Designing a minibinder against CheW

The target is the chemotaxis protein CheW from Novosphingobium.

Target sequence: MSRECIIFEVEGQSFALDIGTIREIRDWSPLTRVPGLPADVVGVTNDHGAILPVIDLSLRLGWNPIADSESHSIIIVQFDDHTCALVVEQIGDLVLIDEDALQPPPELGNSAAAGSALRFIEGLAPFREGMVQLLNIAALTEDCVMHRLHSA

Starting binder sequence: PETRREERRRMLRLAIKLIKLLRKLGLRGKNFRFRLAKDDDDGDGDFYVKIYPGDEDLSPEERKEYIFTYEELEKFVEELAKRQ

Modelled complex:
């Protein structure tokens, strides 16, 4: 009934990522840029010979881009056959999230951008004095460059 | 099937704990990579955590990989935790 997650920050908001989906954690370093990538894919990185898209999670959620900083991190995540990388600002603690405390994301507003970004959030749960947002890794990894090409 | 998945999760949990300890102690190395290795097979049975620099300007000796089994990593994390 509990899910073990790593907490991290983006734009002052707390996010959670199921530890079972994490393949690698790296300190941020400059990325290889490739023309023609979607706006929220800020570059590519090498994973043992495979080229992975690097997603700016802030941009994907509809916010400002994450600034370049060596204090930031890159998390390589895998779900099923899909692998991608996420840029995040600050890696925090390991926590247990009570699945019974997860609430579905609210359906406020009817903009396509808000609705689209909400598909990347599995749920919200109380955390410290606010809320933590549990990422929907299946949705994030399916919406990578490779998956988007097959869907189109 | 679940046994190998649980081994992978156990190793990754220790690796994340190590990352956080290194950050707390101010020992976080530039461009280090913490990777679960040998997760692509198999019949072998042993999982490893590889810790290696991402900085490509290093000499061959500075690019050395540190490879930990579960027991080695657990011991290393315990020793680091005592330095707080």
């Amino acid at each position: 009934m509990s899910r073990e997650c790593i907490i991290f920050e983006v734009e002052g908001q707390s996010f959670a990522l199921d530890i079972g989906t994490i393949r690698e954690i790296r300190d941020w370093s400059p990325l290889t840029r490739v023309p023609g990538l979607p706006a929220d894919v800020v570059g590519v990185t090498n994973d043992h010979g495979a080229i992975l898209p690097v997603i700016d999670l802030s941009l994907r959620l509809g916010w400002n881009p994450i600034a370049d900083s060596e204090s930031h991190s890159i998390i390589i995540v895998q779900f099923d056959d899909h692998t991608c990388a996420l840029v995040v600002e600050q890696i925090g603690d390991l926590v247990l999230i009570d699945e019974d405390a997860l609430q579905p994301p609210p359906e406020l507003g009817n903009s396509a951008a808000a609705g689209s970004a909400l598909r990347f959030i599995e749920g919200l749960a109380p955390f410290r004095e606010g809320m933590v947002q549990l990422l929907n890794i299946a949705a994030l990894t399916e919406d990578c460059v490779m998956h988007r090409l097959h869907s189109a | 099937p679940e046994t190998r998945r649980e081994e992978r999760r156990r190793m990754l949990r220790l690796a994340i704990k190590l990352i956080k300890l290194l950050r707390k102690l101010g020992l976080r190395g530039k461009n280090f990579r913490f990777r679960l290795a040998k997760d692509d097979d198999d019949g072998d049975g042993d999982f490893y955590v590889k810790i290696y620099p991402g900085d490509e300007d290093l000499s061959p000796e500075e690019r050395k990989e540190y490879i930990f089994t579960y027991e080695e990593l657990e011991k290393f994390v315990e020793e680091l935790a005592k330095r707080q």

All structures and binding outcomes described here are computed predictions, not measurements.

True or false: would N31K, F32V, R33Y and D42K together improve on the starting binder? False; binding is predicted to weaken. At the start, binder Asn31 makes a backbone hydrogen bond with target Asp27, while binder Arg33 forms a salt bridge with target Glu24 and rests against target Arg26. Binder Phe32 only grazes the target, and Asp42 has no lasting contact. The mutant cannot be placed reliably, so no single mutation can be blamed. The starting binder remains the parent sequence, the best design so far.

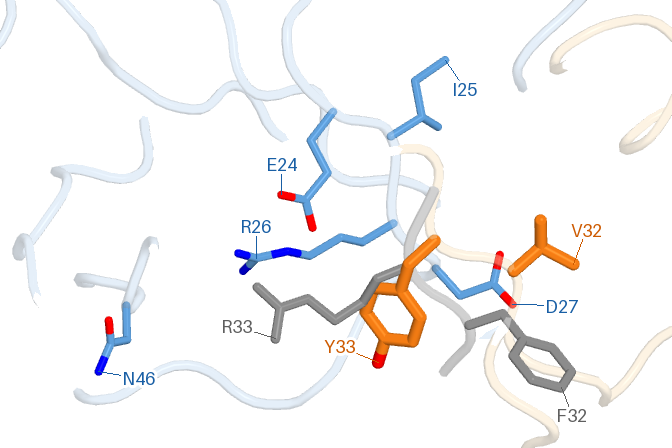
R33Y and F32V near target Glu24, Arg26 and Asp27, with old side chains gray, new ones orange and target residues blue. These views use one predicted model apiece and draw its polar contacts as dashes; only those that persist from model to model count as bonds in the text.

Does the mutant with A15L and K20R bind better or worse than the parent sequence? Far better, the prediction says. In the binder's first helix, Lys20 lies against target Gly92 and pairs with Asp93. Arg20 keeps both contacts, packs against Asp93 and adds hydrogen bonds to the target backbone at Ile91 and Gly92. Neither Ala15 nor Leu15 steadily touches the target, so arginine's extra hydrogen bond donors are a plausible explanation, though neither mutation is tested alone. Both are carried forward.

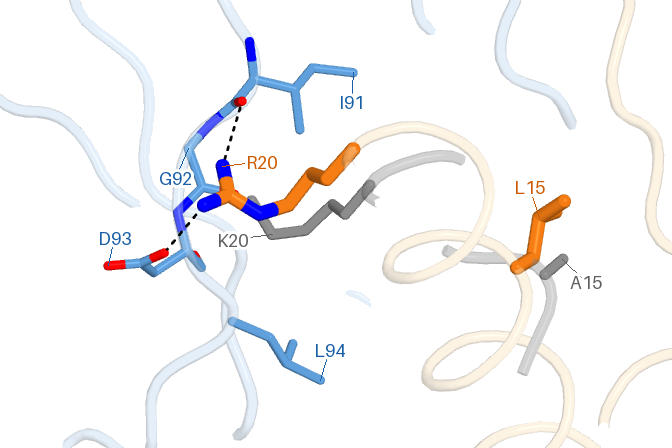
K20R and A15L, with target Ile91, Gly92, Asp93 and Leu94.

Weaker or stronger: the binder with R8N and R13Y? Weaker, as modelled. In the first helix, binder Arg8 donates hydrogen bonds to the backbone of target Gly20 and Ile22, whereas the shorter Asn8 hardly reaches Gly20. Binder Tyr13 still lies against target Leu94 but lacks Arg13's packing and salt bridge with target Glu4. Either loss could matter, and both arginines stay.

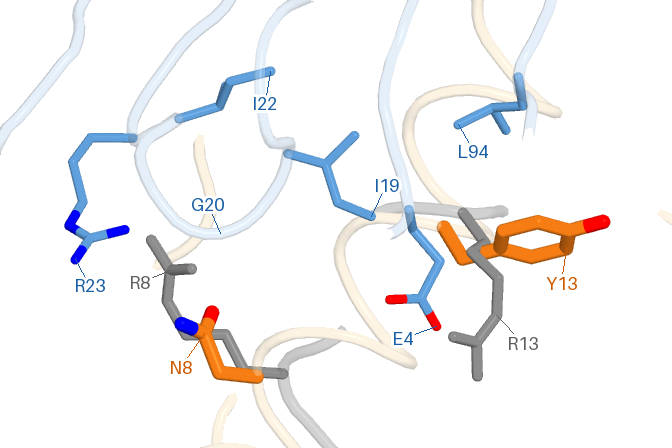
R13Y and R8N, with target Glu4, Gly20, Ile22 and Leu94.

True or false: would L12Y and R33M favor binding? False; predicted binding falls sharply, and the pair is dropped. Binder Leu12 nestles against target Ile19 and Ile22, and binder Arg33 lies along target Arg26 despite their like charges. Tyrosine may be too bulky and polar for the leucine's hydrophobic site, but the mutant has no dependable modelled position, and the two effects cannot be separated.

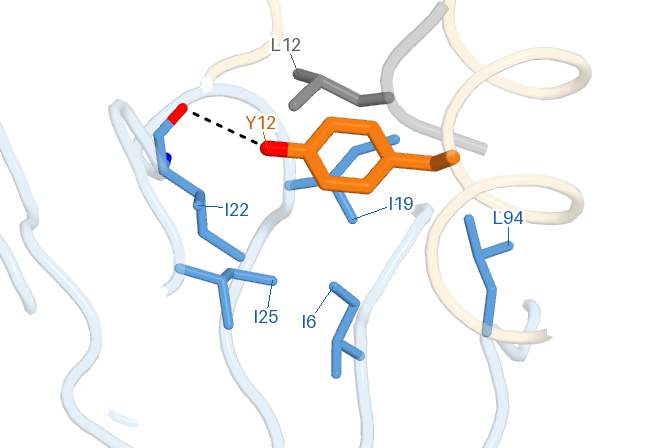
L12Y, with target Ile6, Ile19, Ile22, Ile25 and Leu94.

Does the K50E mutant bind better or worse than the parent sequence? Far worse, by the computation. Lys50, on the binder's second strand, only brushes target His48, and Glu50 has no steady contact. Elsewhere, binder Arg20 loses its hydrogen bond to target Ile91, and binder Arg23 its links to target Asp27 and Ser73. Added negative charge may suit this acidic target surface poorly, though the local contacts do not explain so large a drop. Lys50 stays.

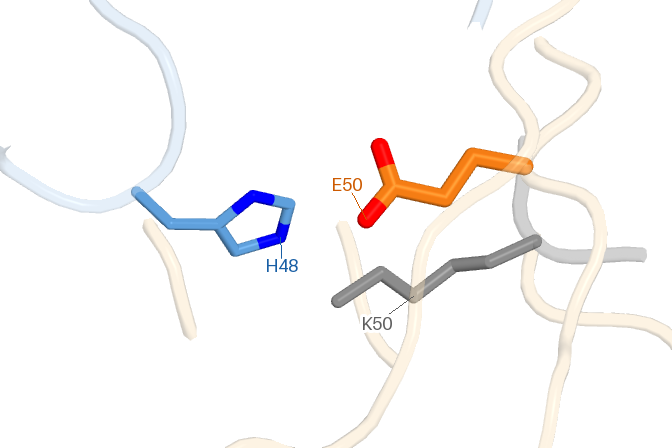
K50E, with target His48.

Weaker or stronger: the mutant carrying I16V and F32N? Weaker in the prediction, so it is set aside. In the binder's helix, Ile16 touches target Ile6 and Ile19, while the smaller Val16 touches Ile6 and Leu94. Binder Asn32 keeps the backbone bonds to target Asp27 and adds another hydrogen bond there. Binder Lys30 gains a salt bridge to target Glu70, but binder Tyr52 lets go of target Glu24. That loss, or looser hydrophobic packing, may outweigh the gains.

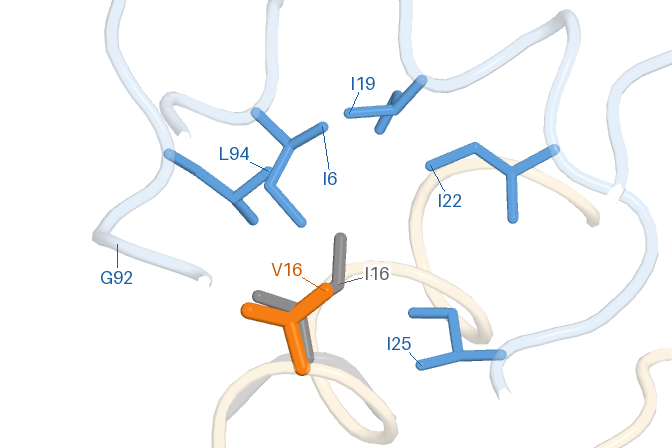
I16V, with target Ile6, Ile19 and Leu94.

True or false: would Y52N favor binding relative to the parent sequence? False; it is expected to disfavor binding strongly. Tyr52 extends from the binder's second strand to lie against target Glu24 and hydrogen bond with it. Asn52 does neither, and binder Arg20 also loses its bond to the backbone of target Ile91. Asparagine is probably too short to span the gap, and the tyrosine stays.

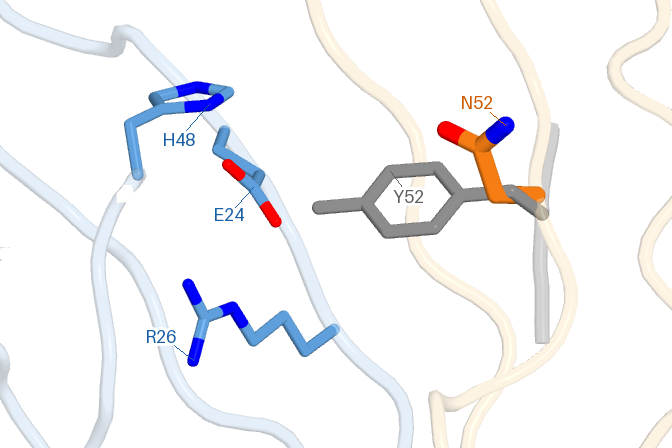
Y52N, with target Glu24, Arg26 and His48.

Is binding better or worse with F34Y? Better; predicted binding improves. On the binder's first strand, both Phe34 and Tyr34 pair backbone to backbone with target Ile25. Tyrosine loses the phenylalanine's packing against Ile25 and gains no new partner, so the contacts leave the improvement unexplained. F34Y joins the parent sequence.

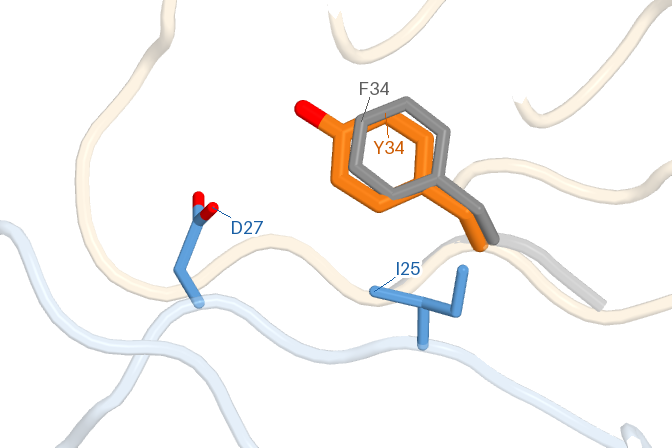
F34Y, with target Ile25 and Asp27.

Weaker or stronger: the binder with K17R? Neither; computed binding is about the same. Position 17 of the binder's first helix makes no lasting target contact with either side chain, and the positive charge is conserved, which probably leaves the interface undisturbed. Lys17 is retained.

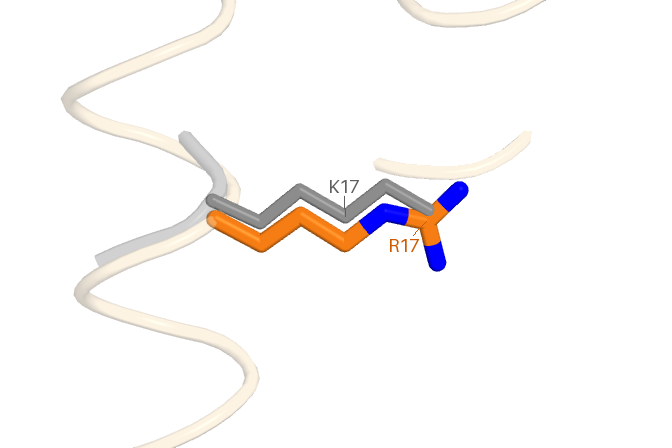
K17R, with no target residue close enough to be drawn.

True or false: would R28K, G29R, F32Y and Y34N together favor binding? False; the mutant is predicted to bind far more weakly and is discarded. The binder shifts position, and its loop residue Arg29 reaches target Asp27 and Ser71. However, binder positions 32 and 34 lose their backbone pairing with target Asp27 and Ile25, and binder Arg20 loses its hydrogen bonds to the target backbone. The new contacts, including one from binder Asn34 to target Asp27, apparently cannot compensate.

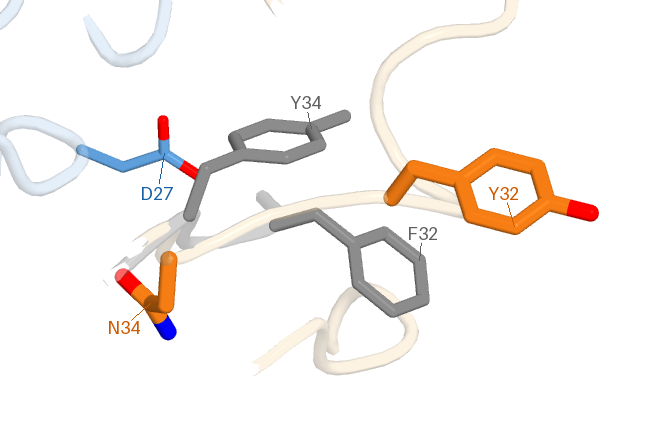
Y34N and F32Y near target Asp27, with the old binder laid onto the new pose.

Does the R35I mutant bind better or worse than the parent sequence? Worse; modelled binding drops. Arg35, on the binder's first strand, forms salt bridges with target Glu24 and Asp47 and leans on His48. Ile35 retains only packing against Glu24, while binder Tyr52 loses its own packing there. This acidic patch seems to prefer a long, positive side chain, so Arg35 stays.

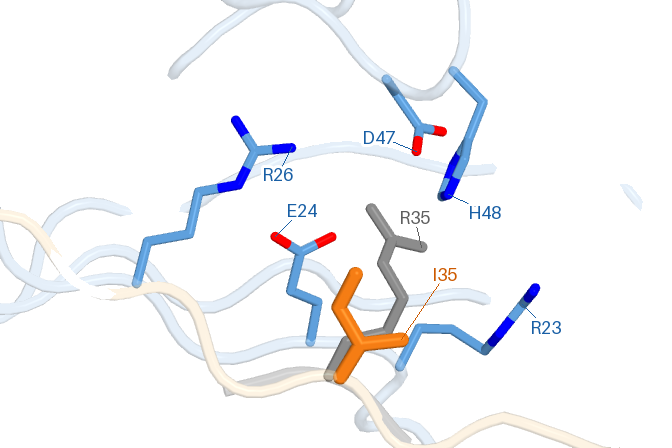
R35I, with target Glu24, Asp47 and His48.

Weaker or stronger: the binder with E6Q, R8M, R23K and F32A? Much weaker, as predicted, and none is kept. Binder Met8 touches target Gly20 but cannot supply arginine's hydrogen bonds, and binder Lys23 loses those Arg23 makes to target Ser73 and Gln90. Binder Ala32 preserves the backbone pairing, and position 6 has no steady contact either way. Binder Arg9 and Tyr52 also lose their bonds to target Glu4 and Glu24, respectively. Several polar losses probably add up.

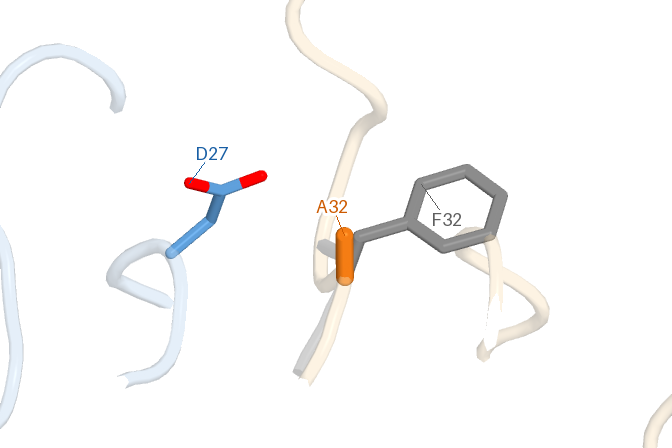
F32A, with target Asp27.

True or false: would F32W favor binding? False; predicted binding is essentially unaffected. Binder Trp32 makes the same backbone hydrogen bonds with target Asp27 as Phe32. This strand position seems to work through its main chain, leaving a larger ring little to add. The parent sequence is unchanged.

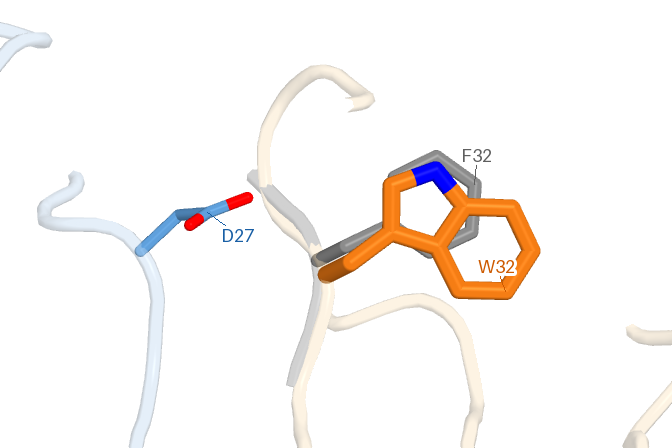
F32W, with target Asp27.

Is binding better or worse with I19Y and N31R? Neither; it is computed to be about the same. In the binder's helix, Tyr19 keeps Ile19's contact with target Ile25, adds packing against Ser73 and Ile91, and hydrogen bonds to Asp27 and Ser73. In the binder's loop, Arg31 trades a hydrogen bond to target Ser29 for a salt bridge with Glu70. The added contacts bring no clear predicted benefit, and the pair is not adopted.

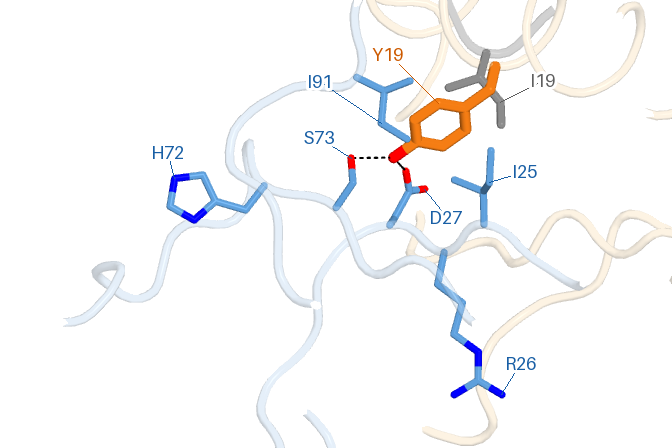
I19Y, with target Ile25, Asp27, Ser73 and Ile91.

Weaker or stronger: the mutant with R8Q and R9K? Neither, according to the prediction. Binder Gln8 still bonds to the backbone of target Gly20, though not Ile22. Binder Lys9 gives up salt bridges with target Glu4 and Asp18 and settles against target Ile19. This end of the helix may tolerate other long, polar side chains, but the parent sequence keeps its arginines.

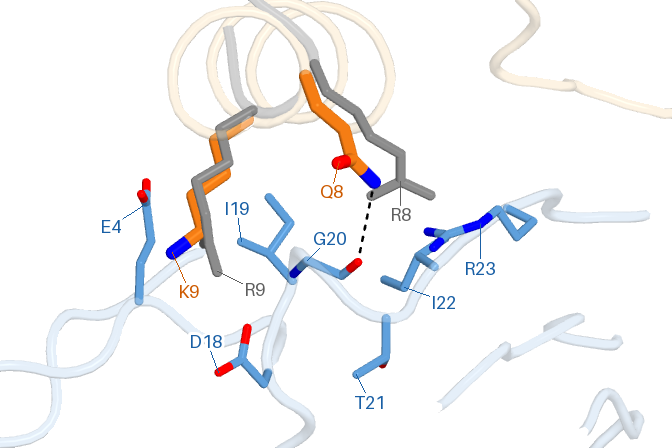
R9K and R8Q, with target Glu4, Asp18, Ile19, Gly20 and Ile22.

True or false: would F32Q favor binding relative to the parent sequence? False; modelled binding hardly changes. Binder Gln32 maintains the backbone bonds to target Asp27, suggesting that this position needs no aromatic ring as long as the strands stay paired. Phe32 remains.

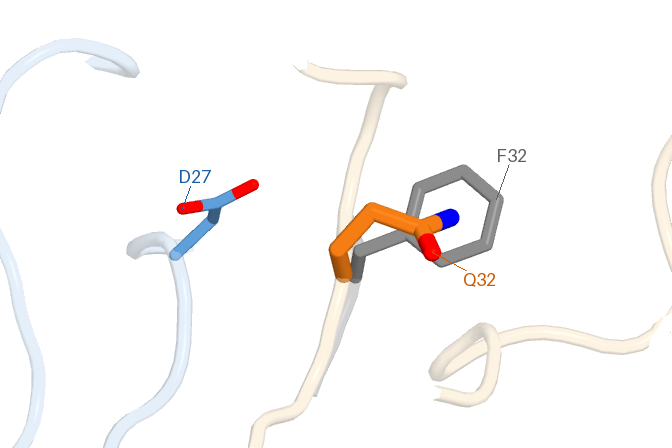
F32Q, with target Asp27.

Does the mutant with I19Y, R23K, Y34I and L36V bind better or worse? Better, by prediction, and all four mutations are carried forward. Binder Tyr19 lies against target Ile25 and Ile91 and hydrogen bonds to Asp27 and Ser73, where isoleucine only touches Ile25. Binder Lys23 keeps a bond to target Ser73 and swaps Gln90 for the backbone of Ser71. Binder Ile34 adds packing to its backbone bond with target Ile25, although binder Val36 loses backbone pairing with target Arg23. Binder Leu15 now also meets Ile25. Closer packing around that target residue may explain the gain, but no mutation is isolated.

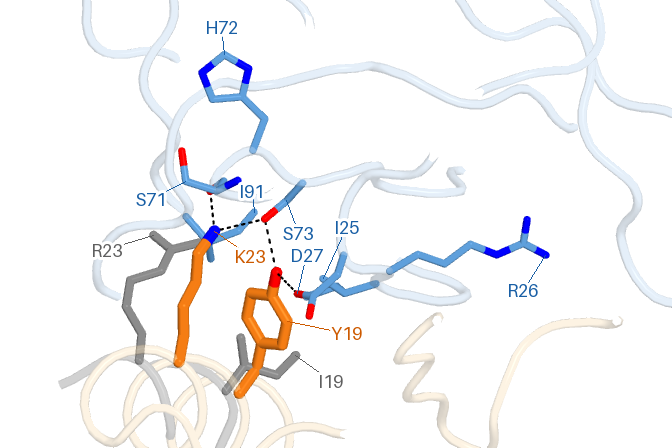
R23K and I19Y, with target Ile25, Asp27, Ser71, Ser73 and Ile91.

Weaker or stronger: the binder with Y19Q and R28K? Far weaker, as computed, so neither is kept. Binder Gln19 only skims target Ile25 and Ile91 and lacks tyrosine's hydrogen bonds. Binder Lys28 retains the salt bridge to target Asp27 but not Arg28's packing. Binder Arg20 and Lys23 also lose bonds to the target backbone. The ring may brace this part of the helix, though the loop mutation could share the blame.

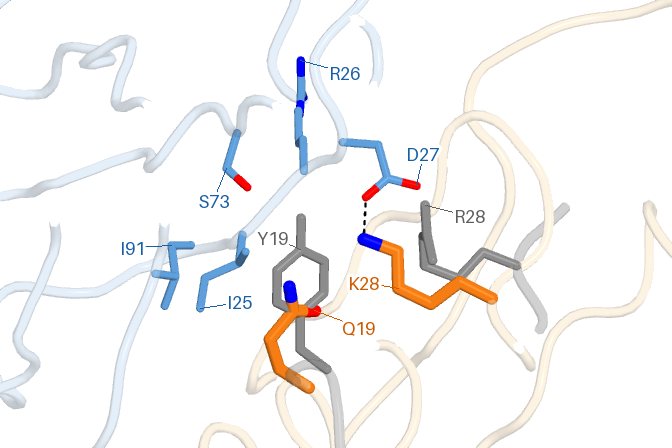
Y19Q and R28K, with target Ile25, Asp27, Ser73 and Ile91.

True or false: would A37R favor binding? False; a large loss is predicted, and Ala37 stays. Neither side chain at this position on the binder's first strand steadily touches the target. Elsewhere, binder Tyr19 gains contact with target Arg26, but binder Arg9 loses its salt bridge to target Glu4, and binder Phe32 and Ile34 lose packing against target Asp27 and Ile25. The effect appears indirect, and the contacts do not reveal its cause.

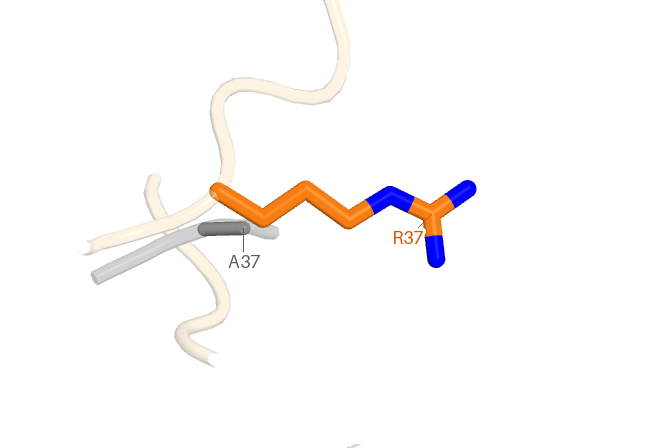
A37R, with no target residue near enough to be drawn.

The best design overall carries A15L, I19Y, K20R, R23K, F34I and L36V relative to the start. It is predicted to bind far better than the starting binder, with a confidently modelled interface.

Final binder sequence: PETRREERRRMLRLLIKLYRLLKKLGLRGKNFRIRVAKDDDDGDGDFYVKIYPGDEDLSPEERKEYIFTYEELEKFVEELAKRQ

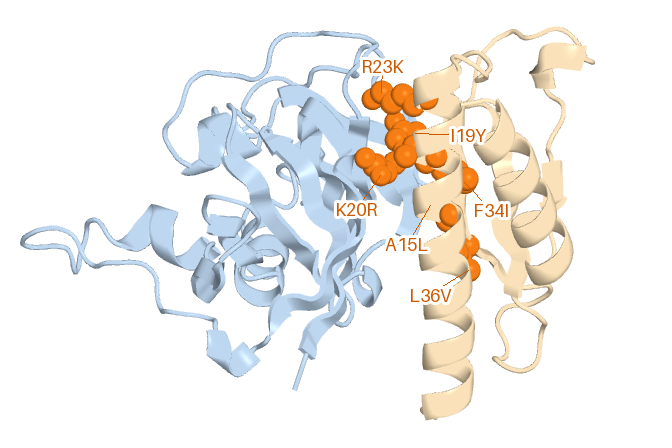
The whole final complex, with the target pale blue, the binder pale orange and side chains that differ from the start as orange spheres.

Along the binder's first helix, the predictions favor aliphatic side chains at positions 12, 15 and 16, facing the hydrophobic patch of target Ile6, Ile19, Ile22, Ile25 and Leu94. Tyrosine at binder position 19 combines packing with hydrogen bonding, although it improves predicted binding only as part of a group of mutations. Long, positive side chains border this core: binder Arg13 meets target Glu4, binder Arg20 meets target Asp93 and the neighboring backbone, and binder Lys23 meets target Ser71 and Ser73.

On the binder's strands, the predictions favor backbone pairing from positions 32 and 34 to target Asp27 and Ile25. Position 32 accepts phenylalanine, tryptophan or glutamine, while the best design has isoleucine at 34. Around target Glu24, Asp47 and His48, they favor the charge of binder Arg35 and the reach of binder Tyr52. They disfavor an acid at binder position 50, arginine at 37, isoleucine at 35 and asparagine at 52, as well as combinations that put tyrosine at 12 or glutamine at 19, or that undo the strand pairing at 32 and 34.